The surface this nanobody covers on PurS, a subunit of phosphoribosylformylglycinamidine synthase from Chloroflexota, is a helix and a neighbouring β-strand. Both mix oily side chains with charged ones.

Target sequence: MELNMQIKANIYISLKPSVSDPQGLTISQSLQQLGFNGINSVRAGKYIEVTIESPSMKYAEDEINQMCEKLLANPIIEHYKFDLIASD

Starting nanobody: DVQLVESGGGLVNPGGSLRLSCAASGRTSSIYKIGWFRQAPGKEREFVVAIYFDGSTSDAVSLEGRFTISRDNAKNTVYLQINSLRPEDTAVYYCASQLPGGYYNSDGEENYAYWGQGTLVTVSS

Co-folded model of the target and the binder:
């Protein structure tokens, strides 16, 4: 009987540096109007939590990577990174 | 901080075997995985194998299973067993540790925060 573990993936998705970010520009402008005058840039991104059952950390890493490549991130315009935490 | 020290490199004949060691110290309980990389003269550093904190492993497909990683938790030491050595295996071998939260590419060296000094393996021709 194979042991499965519960794994939480904390996934961080952001636009590549060369990609325009209209949301980030709007946020920057609003923050300047609120008096935050030292802002050089604002970049907005996504944070996604996925919990999976997996037989190993190797398997979990491969699965989360595939989810990011196929759906969670657009590899043309975005970078992603994640960490994996084994939960009880 | 994590400190890593490699050992076991040397001169070997083709077809031989060698076991490299990577002794870890410091904050070893936070390590996500430990990997071995190598850099041959004139080439980019490349991934060899890794072992995750749960004992599962990943290896580079091009190395045909000749490289096996294992660990001894009592000694905080990871081993790289290299079998059927070929002259093209001549390289400086590095061990490195990855902490959580920096993962862009499963086997990319940019994910590894702490590196050993390297140990030279020379396979005679």
């Amino acid at each position: 009987m194979e042991l499965n573990m519960q794994i939480k993936a904390n996934i961080y998705i952001s636009l590549k540096p060369s990609v325009s970010d209209p949301q980030g520009l709007t946020i920057s402008q609003s923050l300047q109007q609120l008096g935050f005058n030292g802002i050089n840039s604002v970049r907005a991104g996504k944070y996604i939590e996925v919990t999976i059952e997996s037989p190993s950390m190797k398997y979990a890493e491969d699965e989360i990577n595939q989810m990011c490549e196929k759906l969670l991130a657009n590899p043309i315009i975005e970078h992603y990174k994640f960490d994996l935490i084994a939960s009880d | 901080d994590v400190q890593l020290v490699e050992s076991g490199g040397g001169l070997v004949n083709p077809g031989g075997s060698l076991r490299l060691s990577c002794a870890a110290s410091g904050r070893t309980s936070s390590i996500y995985k430990i990997g071995w990389f190598r850099q041959a003269p004139g080439k980019e550093r490349e991934f060899v194998v890794a072992i995750y904190f749960d004992g599962s492993t990943s290896d580079a497909v091009s190395l045909e299973g000749r490289f096996t990683i294992s660990r001894d938790n009592a000694k905080n030491t990871v081993y790289l067993q290299i079998n059927s050595l070929r002259p093209e295996d001549t390289a400086v071998y590095y061990c490195a540790s990855q902490l959580p939260g920096g993962y862009y590419n499963s086997d990319g060296e940019e994910n590894y925060a702490y590196w050993g000094q390297g140990t030279l393996v020379t396979v005679s021709s």

All structures here are computed, and every binding outcome is a judgement of those models rather than a measurement. Residues are numbered sequentially along each chain, not by an antibody scheme.

At the start, the binder's CDR1 and CDR2 loops lie against target Met57, Lys58 and Glu61 on the helix, while CDR3 meets Lys81 and Phe82 on the strand. Each mutant is made from the best design so far, called the parent, and compared with it. Edited residues are always the binder's, and the residues they contact are the target's.

The first mutant is P100K+Y103I+G108R, all in CDR3. Pro100 grazes target Asp83, Tyr103 rests on Phe82 and hydrogen-bonds to it backbone to backbone, and Gly108 has no steady partner. Predicted binding is about unchanged, and the parent stays. Ile103 moves to Lys81 while the binder's Tyr104 takes over the Phe82 pairing, so the loop seems mainly to trade contacts.

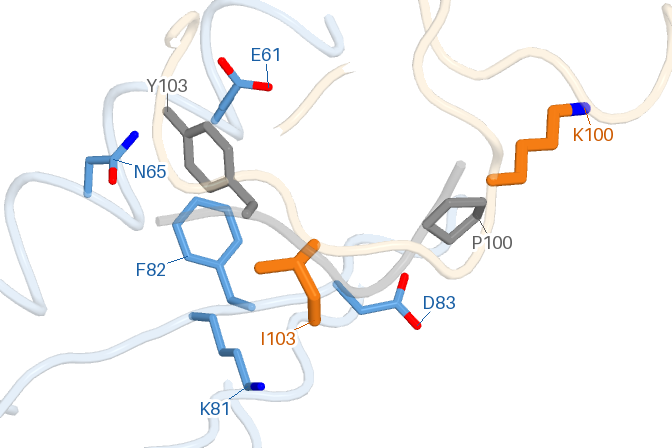
Y103I and P100K near target Lys81, Phe82 and Asp83, with old side chains gray, new ones orange and target residues blue. The close-ups each come from a single predicted structure, whose polar contacts are dashed; some don't hold up in repeat predictions, and the text doesn't count them.

G101Y+Y103I+N105P+G108R replaces the same Tyr103 and Gly108, plus Gly101, which skims target Phe82 and Asp83, and the unengaged Asn105. Per the model, this probably enhances recognition, and it becomes the parent. Tyr101 lies against Asp83, Pro105 meets Tyr80, and Ile103 keeps the Phe82 pairing while packing on Phe82 and Leu84. The binder's Pro100 also gains a backbone hydrogen bond to Leu84. CDR3 now follows more of the strand, a likely source of the gain.

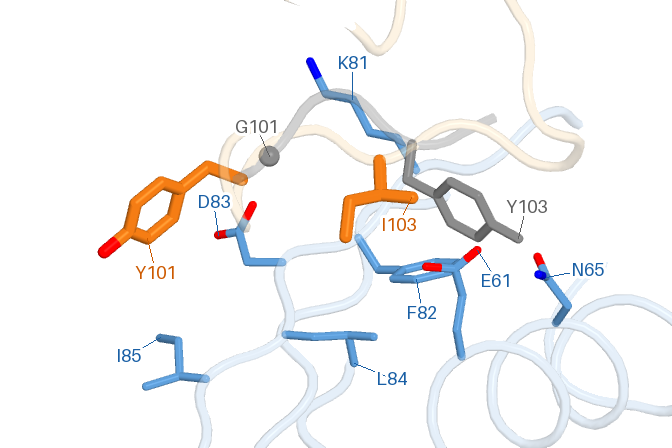
Y103I and G101Y beside target Phe82, Asp83 and Leu84.

In Y32S+S56T+P105S+N111V, CDR1's Tyr32 gives up packing on target Met57 and Leu84 and a hydrogen bond to Glu61. CDR2's Ser56 had bonded to the Lys58 backbone, Pro105 touched Tyr80, and Asn111 was free. The screen predicts much weaker binding, with no reliable pose. Shrinking Tyr32 and Pro105 may strip packing from both helix and strand.

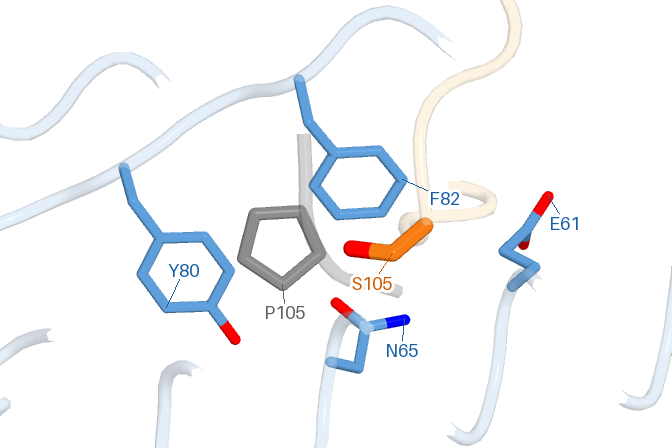
P105S overlaid on the parent's pose, near target Tyr80 and Phe82.

F53G+Y101R+G102W+I103Y removes CDR2's Phe53 from target Met57 and Tyr101 from Asp83. It also alters Gly102 and Ile103, both paired with the Phe82 backbone. Modelled binding is greatly reduced. Arg101 forms a salt bridge with Asp83 and Trp102 packs on Glu61 and Phe82, but Gly53 touches nothing, Tyr103 turns to Lys81, and the Leu84 backbone bond disappears. The new contacts apparently cannot replace a close fit along the strand.

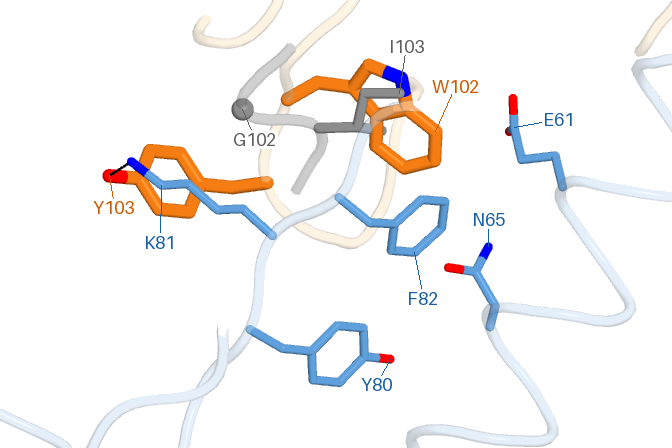
I103Y and G102W near target Glu61, Lys81 and Phe82, with the old binder overlaid on the new pose.

K33R+F53Y+P100K changes Lys33, which forms a salt bridge with target Glu61, along with Phe53 on Met57 and Pro100 at the Leu84 backbone. The model suggests severely impaired recognition and settles on no pose. The first two edits look conservative, and without a dependable structure the cause remains open.

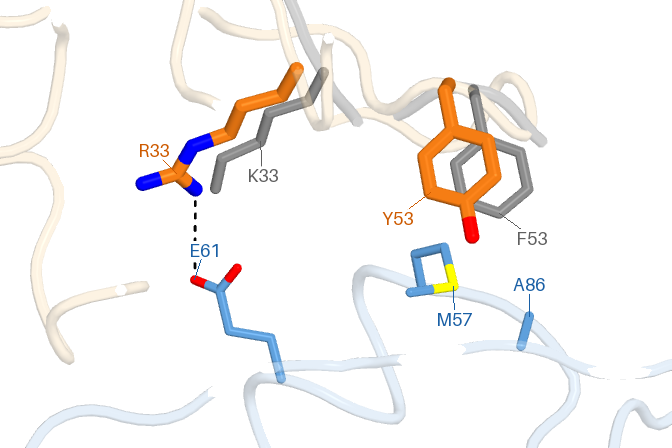
F53Y and K33R near target Met57, Glu61 and Ala86.

Y52F+D54H+P100G+G102P reaches into CDR2, where Tyr52 packs on target Met57, Lys58 and Glu61 and hydrogen-bonds to Glu61. Asp54 touches Met5 and bonds to the Met57 backbone, while Pro100 and Gly102 pair with the strand. Binding is predicted to weaken sharply, and the placement becomes uncertain. Phenylalanine lacks tyrosine's hydroxyl and proline has no backbone NH, so hydrogen bonds could fail on both helix and strand.

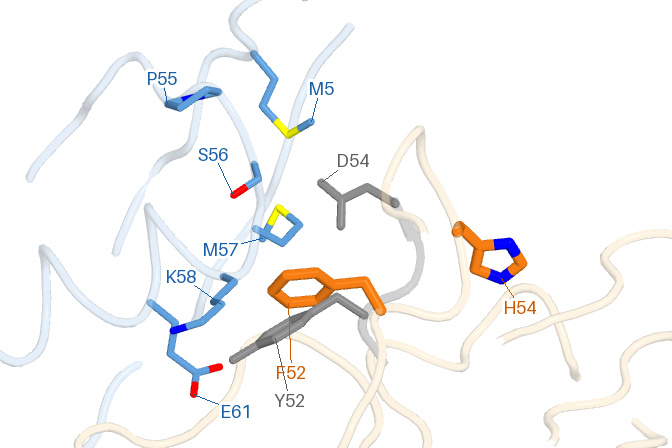
D54H and Y52F overlaid on the parent's pose, near target Met5, Met57 and Glu61.

Y32L+K33R+F53Y edits Tyr32 and Lys33, both bonded to target Glu61, and Phe53, which shares Met57 with Tyr32. Computed binding drops steeply. The pose shifts, and although Tyr53 still meets Met57, neither Leu32 nor Arg33 holds a contact. The binder's Tyr104 moves onto Glu61 and Phe82, which seems poor compensation for a looser grip on the helix.

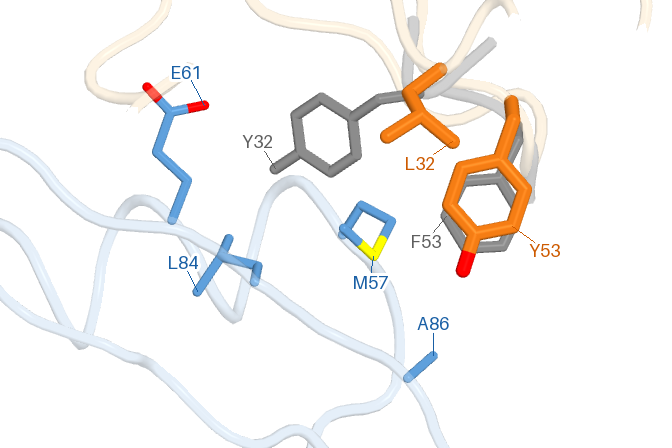
F53Y and Y32L near target Met57, Glu61 and Leu84.

P100R+Y101G+I103Y alters the stretch of CDR3 that contacts target Leu84, Asp83 and Phe82. The model indicates that this probably impairs recognition. Tyr103 keeps the Phe82 pairing, but Arg100 disengages, Gly101 only brushes Asp83, and the binder's Gly102 loses its bond to Phe82. The loop appears to peel partly off the strand.

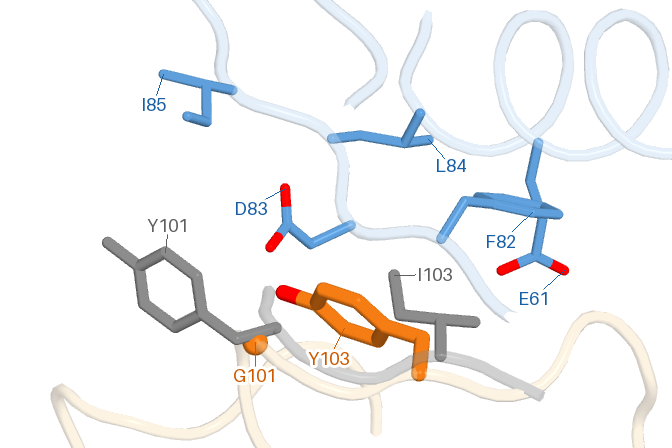
I103Y and Y101G beside target Phe82, Asp83 and Leu84.

P100K+Y101G+I103Y+P105V changes the same stretch, plus Pro105 on target Tyr80. The screen predicts weaker binding. Lys100 and Gly101 have no steady partners, Tyr103 spreads over Tyr12, Lys81 and Phe82, and Val105 reaches Asn65, Tyr80 and Lys81. The binder's Tyr104 pairs with Phe82 as Gly102 lets go, suggesting that the loop has slipped.

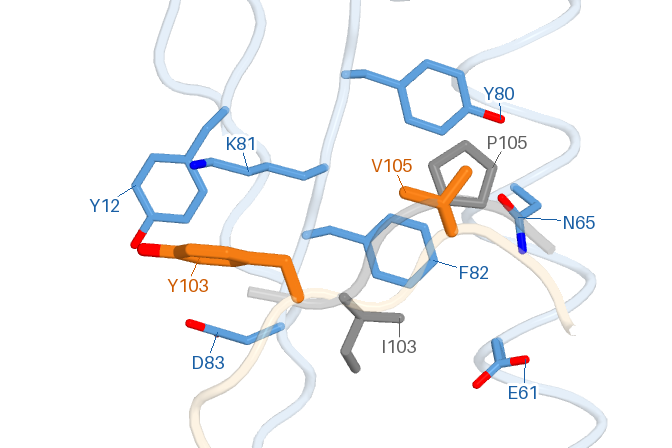
I103Y and P105V near target Tyr12, Asn65, Tyr80 and Phe82.

T57R+P100I+P105I replaces CDR2's Thr57, at the edge of target Lys58, and the prolines that meet Leu84 and Tyr80. Predicted binding is much reduced, with no dependable pose. Arginine beside Lys58 could bring repulsion, and losing both prolines could loosen CDR3, but neither idea is tested alone.

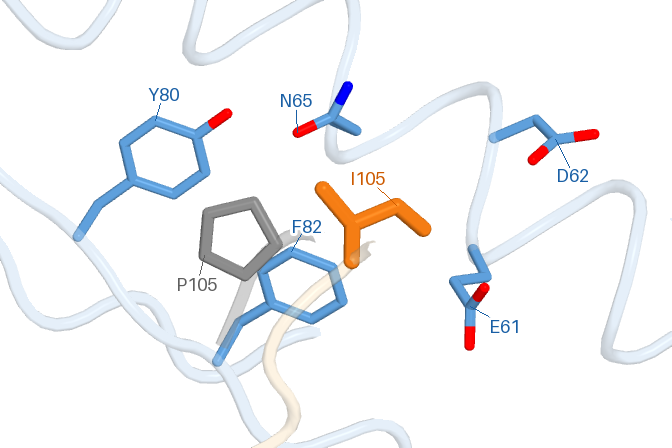
P105I near target Asn65, Tyr80 and Phe82.

Y32L+K33R+S106G again replaces Tyr32, on target Met57, Leu84 and Glu61, and Lys33, bridged to Glu61. CDR3's Ser106 has no steady contact. Per the model, recognition is probably enhanced, and this is the new parent. Arg33 keeps the salt bridge, Leu32 just grazes Met57, and Gly106 stays free. The binder's Asp107 no longer sits near Glu61, which may relieve repulsion between acids. Y32L+K33R fared badly alongside F53Y, so these edits depend on their company.

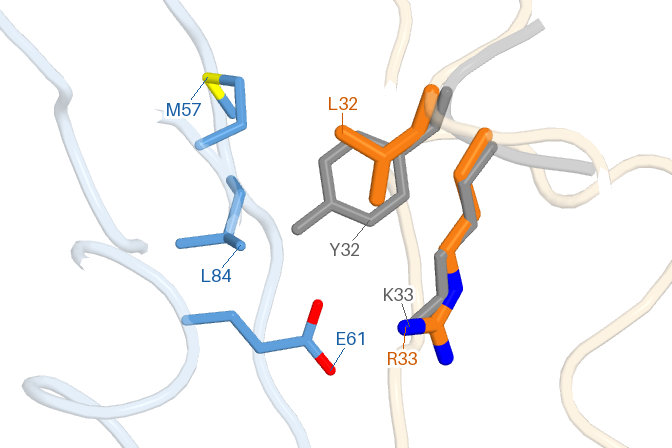
Y32L and K33R near target Met57, Glu61 and Leu84.

Y52D+S56T+Y101N takes Tyr52 off the target helix, alters Ser56 at the Lys58 backbone, and removes Tyr101, now lying on Asp83 and Ile85. Binding is predicted to weaken drastically, and no pose is trustworthy. Two aromatic rings are gone, and Asp52 would bring a negative charge toward Glu61.

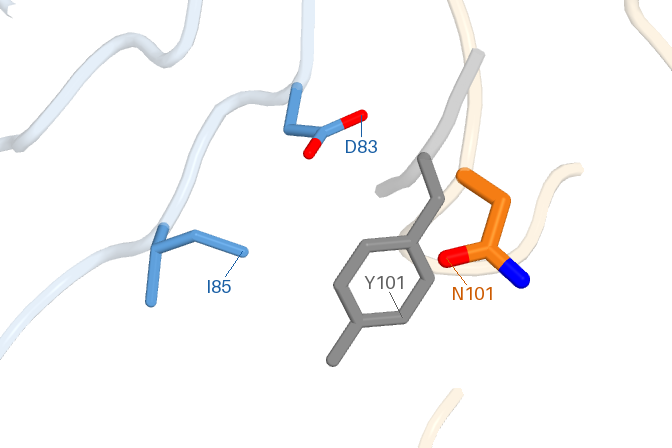
Y101N overlaid on the parent's pose, beside target Asp83 and Ile85.

R33L+D54T+S56D+G102S edits Arg33, bridged to target Glu61, and Asp54 and Ser56, bonded to the Met57 and Lys58 backbones. Gly102 had bonded to Phe82 and Asp83. Modelled binding falls heavily. The nanobody adopts a different pose, with Thr54 on Ile77, Asp56 on Ile76, and Leu33 and Ser102 unengaged. The lost polar contacts probably helped specify where it sits.

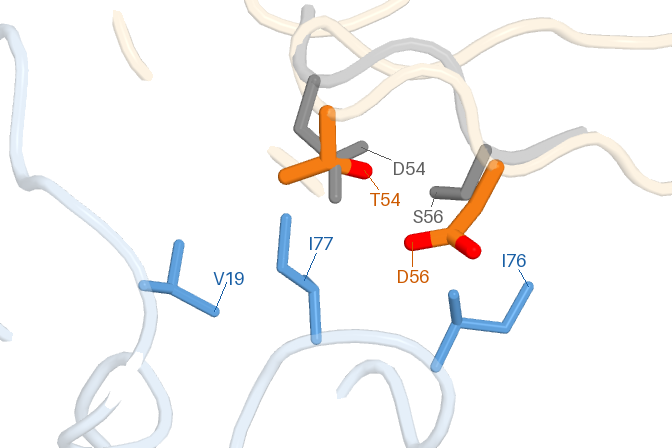
D54T and S56D near target Ile76 and Ile77, with the old binder overlaid on the new pose.

P100K+Y104I+D107N changes Pro100 at the target's Leu84 backbone, Tyr104 on Lys81, and the unengaged Asp107. The model points to enhanced recognition, and the mutant is carried forward as the parent. Lys100 retains the backbone bond, Ile104 only skims Tyr80 and Lys81, and Asn107 stays free. Elsewhere, the binder's Leu32 settles on Met57, while Tyr52 and Ile103 pack on Glu61. Closer seating, perhaps helped by added positive charge facing an acidic site, could explain the gain.

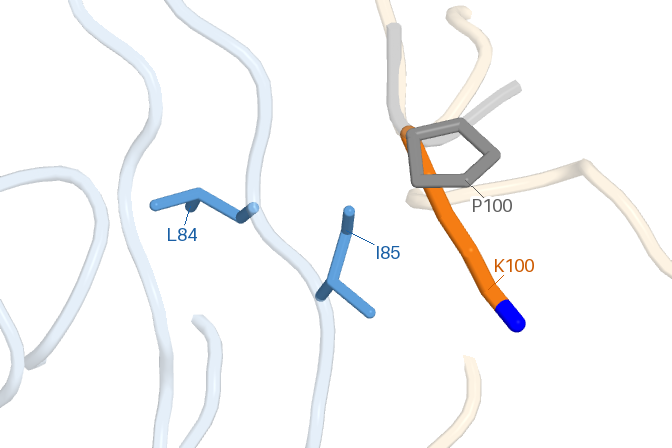
P100K beside target Leu84 and Ile85.

R33Q+Y101L+I103L replaces Arg33 at target Glu61, Tyr101 on Asp83 and Ile85, and Ile103, which touches Glu61 and Phe82 through Leu84. The screen predicts far weaker binding and gives no firm pose. Glutamine cannot form the salt bridge, and the leucines may not reproduce the shapes they replace.

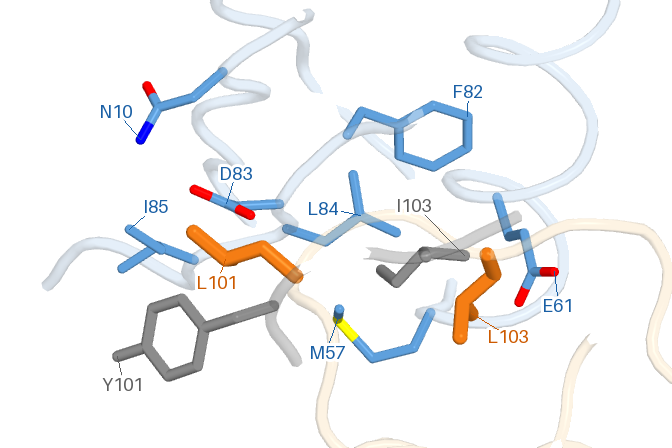
I103L and Y101L overlaid on the parent's pose, near target Phe82, Asp83, Leu84 and Ile85.

Y52A+S58L+K100G edits Tyr52 on the target helix, CDR2's Ser58 against Lys58, and Lys100 at Leu84. Expected binding is greatly reduced, and the model cannot place the binder reliably. Alanine offers neither the ring nor the hydroxyl that Tyr52 sets against the helix, making it a plausible contributor.

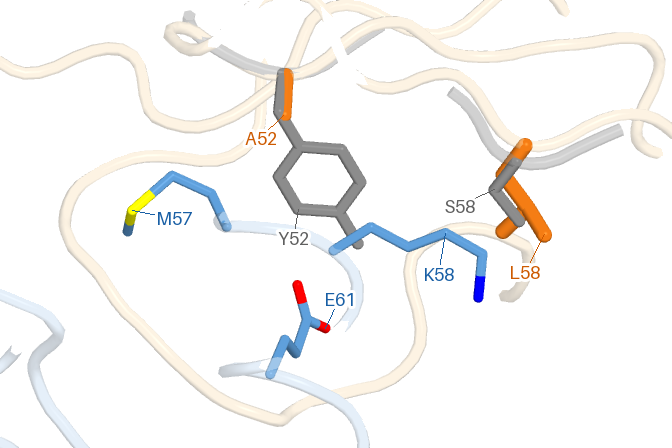
Y52A and S58L overlaid on the parent's pose, near target Met57, Lys58 and Glu61.

F53S+S58G+K100M changes Phe53 on target Met57, Ser58 on Lys58, and Lys100 at Leu84. Per the model, recognition probably stays about the same, and the parent is kept. Ser53 and Gly58 only brush their partners, so that packing seems dispensable here. Met100 preserves the Leu84 bond, which uses backbone atoms and does not require lysine's charge.

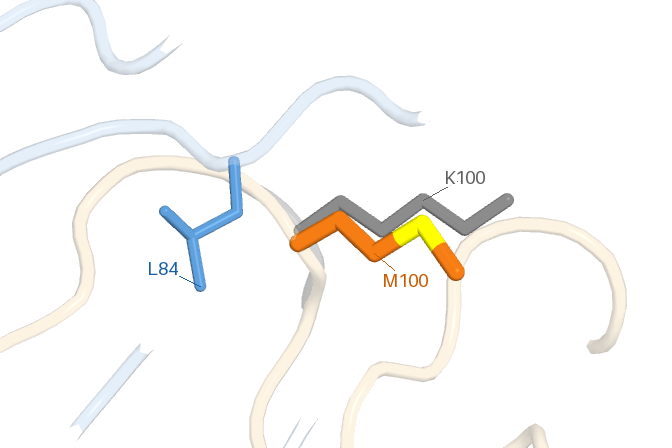
K100M beside target Leu84.

K100R+Y101R+I103Y returns to the residues that line target Phe82 through Ile85. Binding is predicted to weaken markedly. Arg101 forms a salt bridge with Asp83 and Tyr103 hydrogen-bonds to Glu61, yet Arg100 loses the Leu84 bond and the binder's Gly102 loses its Phe82 pairing. Again, attractive side-chain contacts seem not to repay lost backbone pairing.

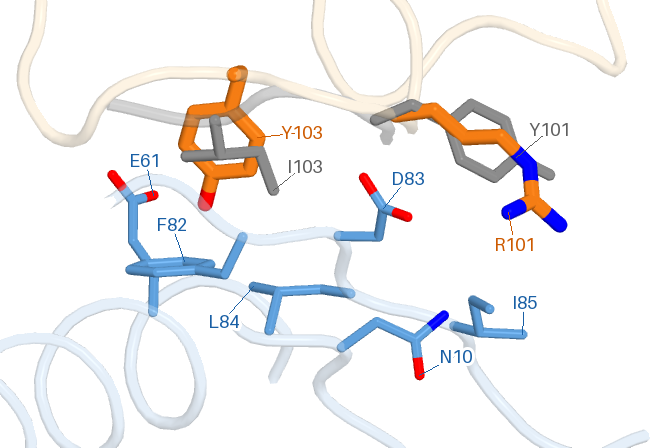
I103Y and Y101R near target Glu61, Phe82 and Asp83.

Y101N+I103D+I104L replaces Tyr101 on target Asp83 and Ile85, Ile103 between helix and strand, and Ile104, lightly touching Tyr80 and Lys81. Computed binding is far lower. Asn101 hardly reaches Asp83, Leu104 is unengaged, and Asp103 keeps only the Phe82 backbone pairing. A carboxylate likely suits neither the oily Phe82 and Leu84 nor the acidic Glu61.

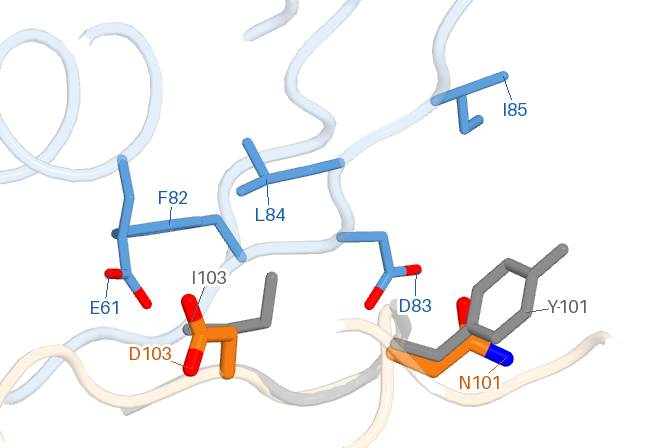
I103D and Y101N near target Glu61, Phe82, Asp83 and Leu84.

The best design overall is the parent formed by P100K+Y104I+D107N. It carries Y32L+K33R+P100K+G101Y+Y103I+Y104I+N105P+S106G+D107N+G108R, has a confidently modelled interface, and is predicted to bind far better than the starting nanobody.

Final sequence: DVQLVESGGGLVNPGGSLRLSCAASGRTSSILRIGWFRQAPGKEREFVVAIYFDGSTSDAVSLEGRFTISRDNAKNTVYLQINSLRPEDTAVYYCASQLKYGIIPGNREENYAYWGQGTLVTVSS

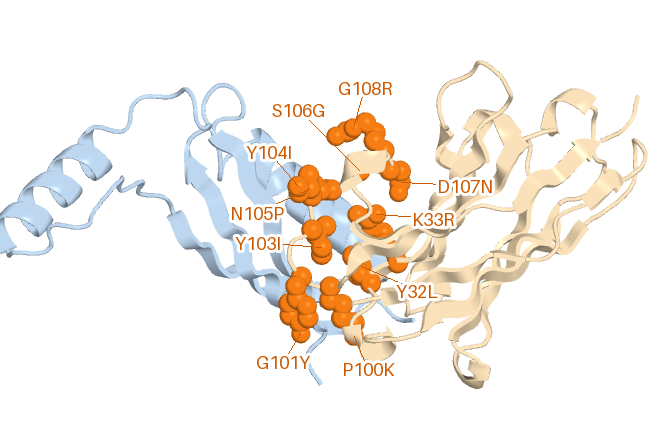
The final complex, with the target pale blue, the binder pale orange, and side chains that differ from the start as orange spheres.

On the target's helix, the predictions favor a positive side chain at binder position 33 to meet Glu61, and tyrosine at 52 to cover Met57 and Lys58 while bonding to Glu61. Small polar Asp54 and Ser56 hold the target backbone there. Positions 53 and 58 can shrink in at least one setting, although both mutants containing F53Y fared badly.

On the strand, they favor a CDR3 that pairs backbone to backbone with target Phe82 and Leu84. That goes with tyrosine at binder position 101 over Asp83 and Ile85, glycine at 102, isoleucine at 103 against Phe82 and Leu84, and proline at 105 by Tyr80. Position 100 can keep its backbone bond as proline, lysine or methionine.

The models disfavor acids placed toward target Glu61, loss of the binder's Tyr52 or Tyr101, and new salt bridges that come at the expense of strand pairing. Because every mutant combines several edits, these preferences are inferences from recurring patterns in the predictions.